# Designing a Nanobody Against a YkgJ Family Cysteine Cluster Protein

The most distinctive feature of this site is a phenylalanine on a target helix, with an arginine one helical turn further along. A binder must offer the ring something greasy while coping with the positive charge beside it. The target is a YkgJ family cysteine cluster protein from Novosphingobium, and the binder is a nanobody, a single antibody domain that recognizes its target mainly through three loops, CDR1 to CDR3.

Target sequence: MSAAAPDLTLESRLCLACGLCCDGTLYEDAKIREDEISDVESIGLTTSRNAQGHPTFAFACHYLDGACCTRYEQWRPSVCSKFFCRVQQRARAGELTEGQALEKIAAARQLVTEVKAVLPDGMPIVEARHHFTRIAARQPDLSPIEARFAVKMFVLERFLDLEFRKADKGHLPAASTSSTPA

Starting nanobody sequence: QVQLVESGGGLVQTGDSLRLSCAASGRTFGILVMGWFRQAPGKERELVAAILWNGGVAYYADFAKGRFTISRDNAKNMLYLRMSSLKPEDTAVYYCAAKVVDEDGDMSGLPFYWGQGTQVTVSS

Residues are numbered sequentially along each chain, not by an antibody scheme. The structures were modelled, and the direction of every binding change was computed, not confirmed by experiment.

The ring is the target's Phe154, and the arginine is Arg158. In the starting model, the nanobody's Val33, Phe37, Ala50, Lys99 and Phe112 all lay against Phe154. CDR1 residue Leu32 reached a second target ring, Phe132, along with Ala136 and Gln139. CDR2 covered Ala147, Arg148, Val151 and Val155, where Tyr59 contacted both valines. At the edge, the nanobody's Glu44 paired with the target's Lys104 but sat near the like-charged Glu163.

Each variant below was compared with the running best, which was replaced only when a variant was predicted to improve on it.

## D106G and L110F

The first variant joined two CDR3 mutations, D106G and L110F, and was predicted to be deleterious. In the starting design, Asp106 only grazed the target's Thr133, and Leu110 had no lasting contact. With both mutations in place, the model no longer settled on a clear binding arrangement. Glycine's flexibility may have loosened the loop, but the pair cannot show which mutation did the harm. The starting design remained the running best.

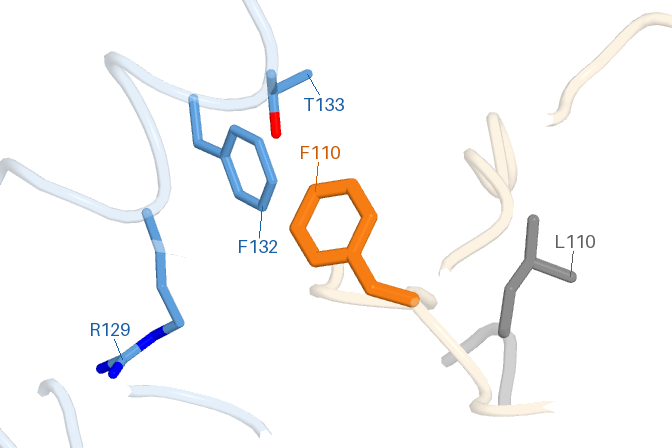
Close-up of L110F laid onto the earlier design's pose, with the old side chain in gray, the new one in orange and the target's Arg129, Phe132 and Thr133 in blue. Here and below, any dashes link polar atoms that lie close in one sampled model; the discussion ignores those that don't recur across predictions.

## I31H

The CDR1 mutation I31H, made alone, was expected to hurt binding. Ile31 had made only slight contact with the target's Gln139, and the model could not place His31 reliably. Histidine is more polar than isoleucine, but so little contact was at stake that the interface does not really explain the result. Ile31 was kept.

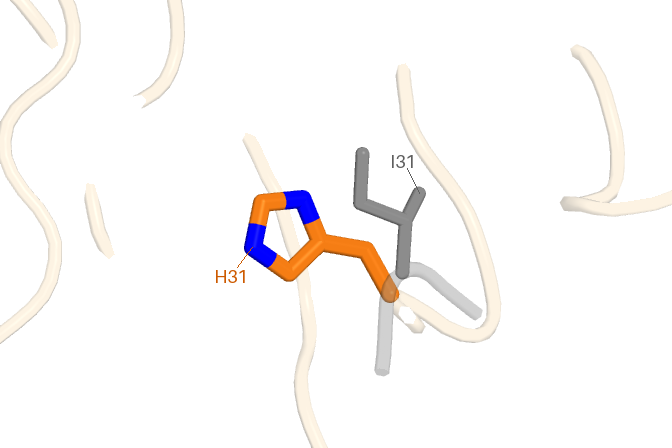
Close-up of I31H, where no target residue is close enough to be drawn.

## L32F and V101L

This variant combined L32F in CDR1 with V101L in CDR3, and it was predicted to be beneficial. Leu32 had touched Phe132, Ala136 and Gln139; Phe32 kept those contacts and added Ile135, Leu142 and Ala150. Val101 had only brushed Ala136, whereas Leu101 rested firmly against it. The larger side chains probably helped by covering more of a mostly nonpolar surface, though the gain belongs to the pair. Both mutations were carried forward.

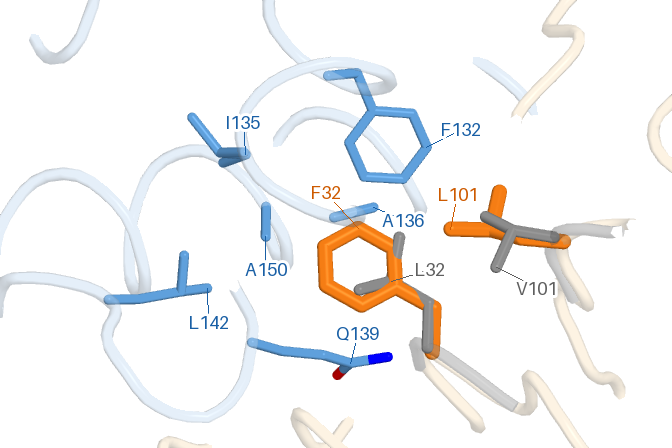
Close-up of L32F and V101L with the target's Phe132, Ile135, Ala136, Gln139, Leu142 and Ala150.

## G109Y and F112V

Two more CDR3 mutations, G109Y and F112V, were then made together and were predicted to be strongly beneficial. The contacts hardly account for so large an effect. Neither Gly109 nor Tyr109 held a steady contact, and Val112 lay against Arg158 just as Phe112 had. The one recorded gain was elsewhere, where the nanobody's Val33 now met the target's Ala150. The cause, and each mutation's share in it, remain open. Both mutations joined the running best.

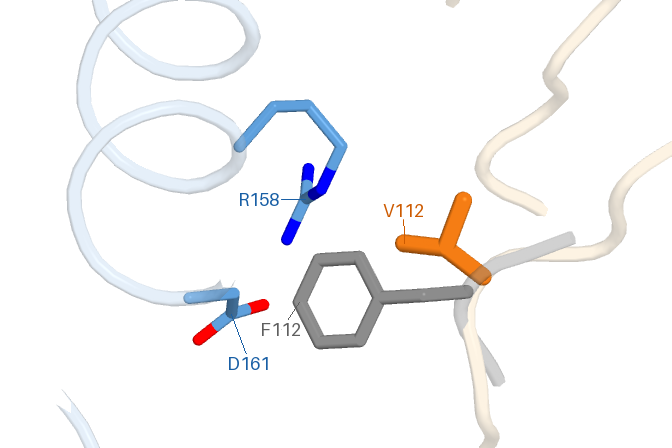
Close-up of F112V with the target's Arg158 and Asp161.

## K99D

K99D, a single mutation in CDR3, reversed a charge and was predicted to be beneficial. Lys99 had lain against Phe132 and Phe154. Asp99 kept both contacts and formed a salt bridge with Arg158. Nearby, Tyr109 now touched Arg129, Leu110 reached Ala136, and Trp114 met Leu162. The likeliest reason is charge: a lysine is poorly suited to a place so near an arginine, and the mutation removed it. Asp99 was carried forward.

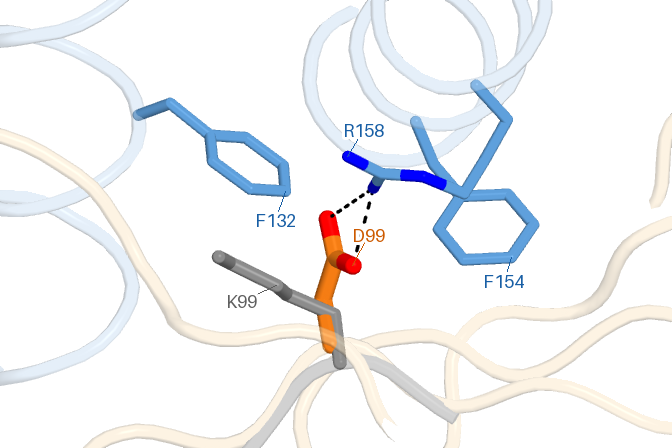
Close-up of K99D with the target's Phe132, Phe154 and Arg158.

## F32P and Y59K

F32P in CDR1 and Y59K in CDR2 were tested as a pair and predicted to be strongly deleterious. Phe32 had its broad set of contacts around Phe132 and Ala136. Tyr59 hydrogen-bonded to Glu114 and lay against Val151, Lys152 and Val155. Neither replacement could be placed with confidence. A charged lysine seems a poor substitute for an aromatic ring between two valines, but the proline may have contributed as much or more. The running best was unchanged.

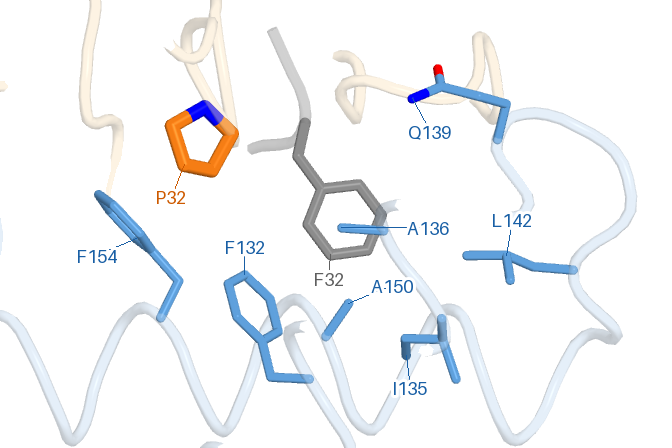
Close-up of F32P with the target's Phe132, Ile135, Ala136, Gln139, Leu142, Ala150 and Phe154.

## A58W and A97Y

Here two alanines gave way to large aromatic residues, A58W in CDR2 and A97Y in CDR3, and the variant was predicted to be strongly deleterious. Trp58 touched Val151 no better than Ala58 had. Tyr97 did gain contacts with Phe154 and Arg158, but Tyr59 lost Val151 and Trp114 lost Leu162. The added bulk may have pushed useful neighbors out of place, though which mutation was responsible is unknown. Both alanines stayed.

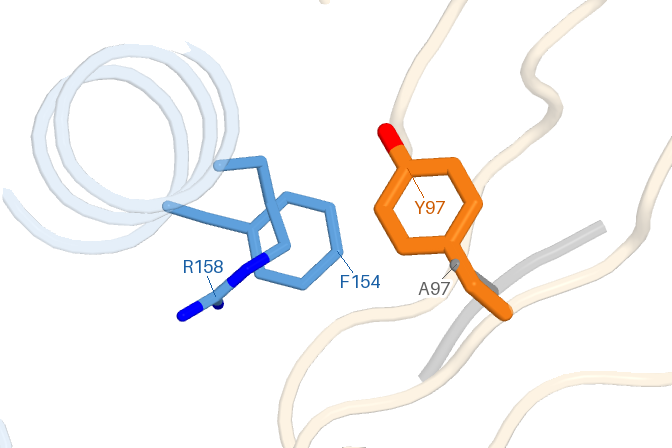
Close-up of A97Y with the target's Phe154 and Arg158.

## L52I

L52I, a change of shape within CDR2, was predicted to be neutral. Leu52 had touched Leu142 and Ala147, and Ile52 kept only Ala147. The two side chains are alike in size and greasiness, which probably explains the small effect. With no predicted gain, Leu52 was retained.

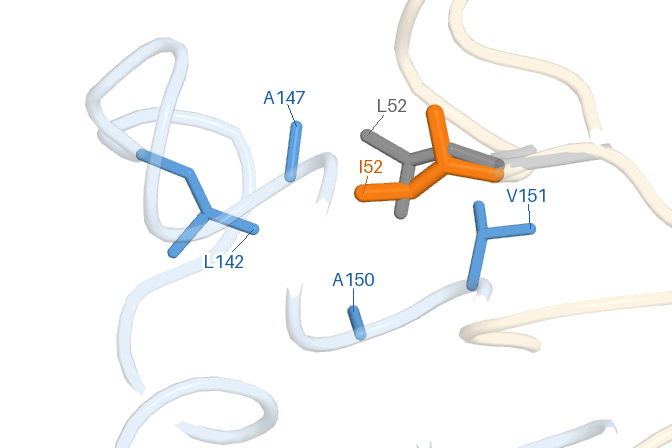
Close-up of L52I with the target's Leu142, Ala147, Ala150 and Val151.

## G35K

The single mutation G35K was predicted to be strongly deleterious. Gly35, listed with CDR1, came only lightly against Phe154, and the model found no dependable arrangement for the variant. A long, charged side chain probably had no suitable room where glycine had offered almost none. Gly35 was kept.

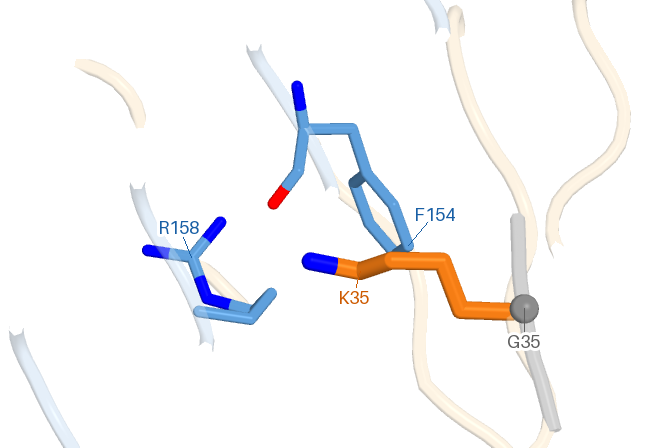
Close-up of G35K laid onto the earlier design's pose, with the target's Phe154 and Arg158.

## D99A and S108R

This CDR3 pair, D99A and S108R, was predicted to be neutral. Ala99 still lay against Phe132 and Phe154 but gave up the salt bridge with Arg158. Arg108, replacing a serine that had only grazed Arg129, His130 and Thr133, formed a salt bridge with Glu28 and rested on His130. Trp114 lost Leu162. The new ion pair may have made up for the old one, or neither may have mattered much. Asp99 and Ser108 remained.

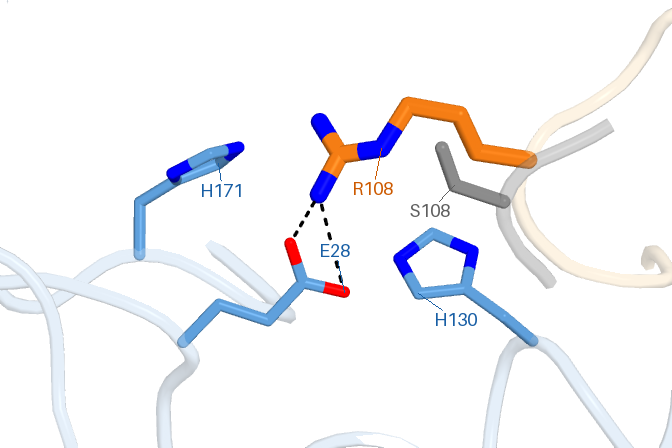
Close-up of S108R with the target's Glu28, His130 and His171.

## N54D and V57L

Two mild CDR2 mutations, N54D and V57L, were together predicted to be neutral. Asn54 had hydrogen-bonded to Gln139 and touched Pro140; Asp54 kept only the proline contact. Leu57 met the same residues as Val57, namely Ala147, Arg148 and Val151. The lost hydrogen bond was apparently worth little, unless the leucine offset it. Neither mutation was adopted.

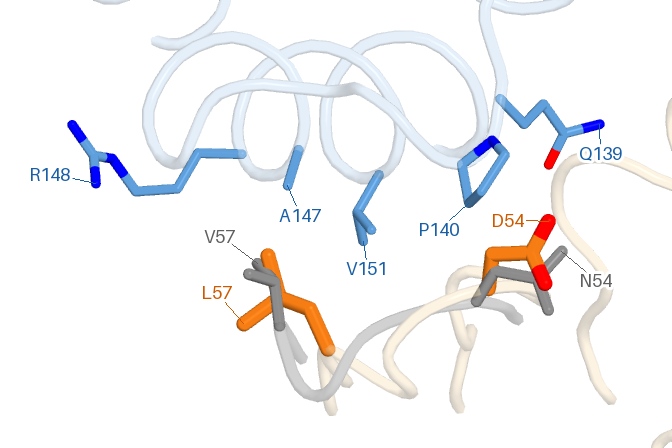
Close-up of N54D and V57L with the target's Gln139, Pro140, Ala147, Arg148 and Val151.

## L101D

L101D, made alone in CDR3, was predicted to be neutral. Leu101 had rested on Ala136 and Ala137, which Asp101 scarcely reached, while the backbone of the nanobody's Gly30 gained a hydrogen bond to Gln139. The leucine's contacts with two small alanines were probably worth little in the first place. Leu101 stayed in the running best.

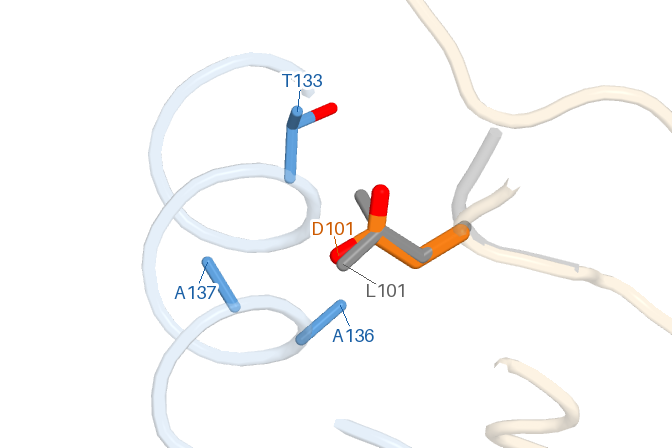
Close-up of L101D with the target's Thr133, Ala136 and Ala137.

## F32N

At CDR1 position 32, F32N was tested by itself and predicted to be neutral. Asn32 kept only Ala136 from the wide nonpolar contact of Phe32, but hydrogen-bonded to Gln139 through both its backbone and its side chain. Ile31 lost its own backbone hydrogen bond to Gln139, and Val33 lost Phe132. The new polar contacts may have paid for the lost greasy ones. Phe32 was retained.

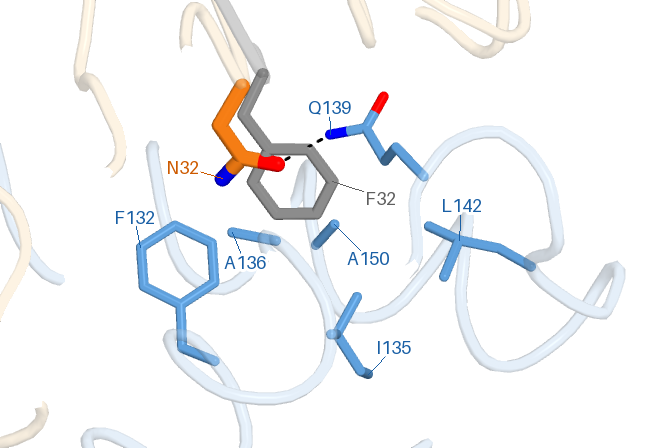
Close-up of F32N with the target's Phe132, Ile135, Ala136, Gln139, Leu142 and Ala150.

## D99N and M107H

D99N and M107H, again both in CDR3, were predicted to be neutral as a pair. Asn99 still touched Phe132 and Phe154 and replaced the salt bridge to Arg158 with a hydrogen bond. His107 lost the contact that Met107 had made with Thr133. An uncharged polar group seems able to sit beside Arg158 too, although the second mutation clouds that reading. The running best stood.

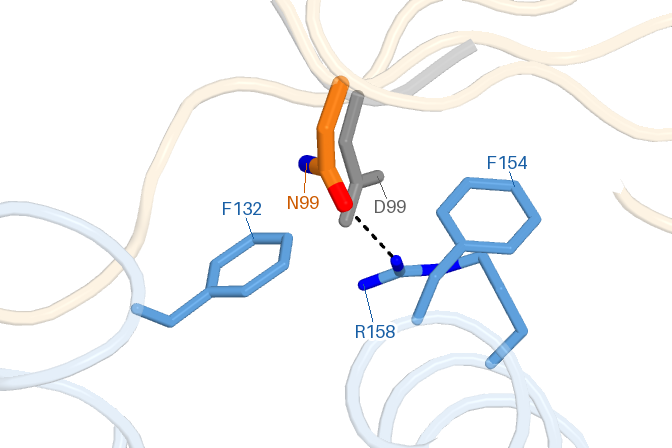
Close-up of D99N with the target's Phe132, Phe154 and Arg158.

## Y59R and L101F

The last variant paired Y59R in CDR2 with L101F in CDR3 and was predicted to be strongly deleterious. Tyr59's hydrogen bond to Glu114 and its contacts with Val151, Lys152 and Val155 were no longer reliably modelled, nor were Leu101's with Ala136 and Ala137. As with lysine, a charged chain probably suits the space between the valines poorly, but L101F may share the blame. Neither mutation was kept.

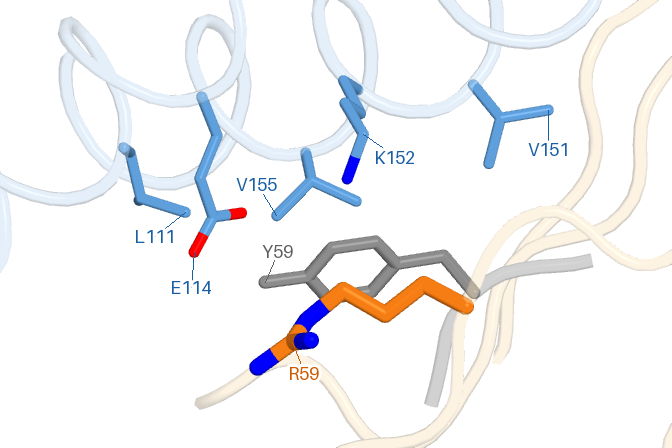
Close-up of Y59R laid onto the earlier design's pose, with the target's Leu111, Glu114, Val151, Lys152 and Val155.

## The Overall Best Design

The overall best was therefore the running best reached with K99D. It carried L32F, V101L, G109Y, F112V and K99D, and was predicted to bind far better than the starting design.

Final nanobody sequence: QVQLVESGGGLVQTGDSLRLSCAASGRTFGIFVMGWFRQAPGKERELVAAILWNGGVAYYADFAKGRFTISRDNAKNMLYLRMSSLKPEDTAVYYCAADVLDEDGDMSYLPVYWGQGTQVTVSS

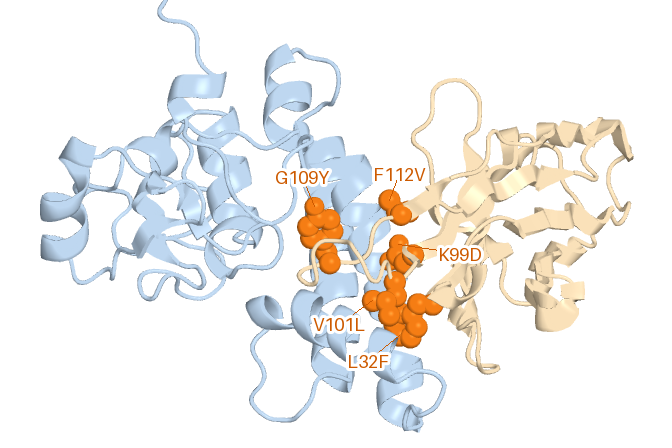
The whole final complex, with the target in pale blue, the nanobody in pale orange and the side chains that differ from the start as orange spheres.

## What This Target Wants From a Binder

The predictions favored a largely nonpolar surface over the target's Phe132 and Phe154, with no lysine beside Arg158. At position 99, aspartate was expected to improve on lysine, while alanine and asparagine, each tested with a second mutation, came out level with aspartate. Avoiding the positive charge therefore looks more important than forming the salt bridge.

Tyr59 is best left alone. It joins a hydrogen bond to Glu114 with contacts to two valines, and both variants that replaced it with a positive residue were expected to hurt badly, though neither tested it alone. Position 32 is more forgiving: phenylalanine covers the greasy patch, and asparagine can turn to Gln139 instead. Proline there is a risk, seen only alongside Y59K.

Small residues deserve respect. Lysine at position 35 was strongly disfavored, and so were large aromatics at 58 and 97 when introduced together. Positions 52 and 101 tolerated single substitutions, as did 54 and 57 when changed as a pair, so they offer less leverage. Tyr109 with Val112 is worth keeping as a unit, since the pair brought a large predicted gain that its contacts do not explain.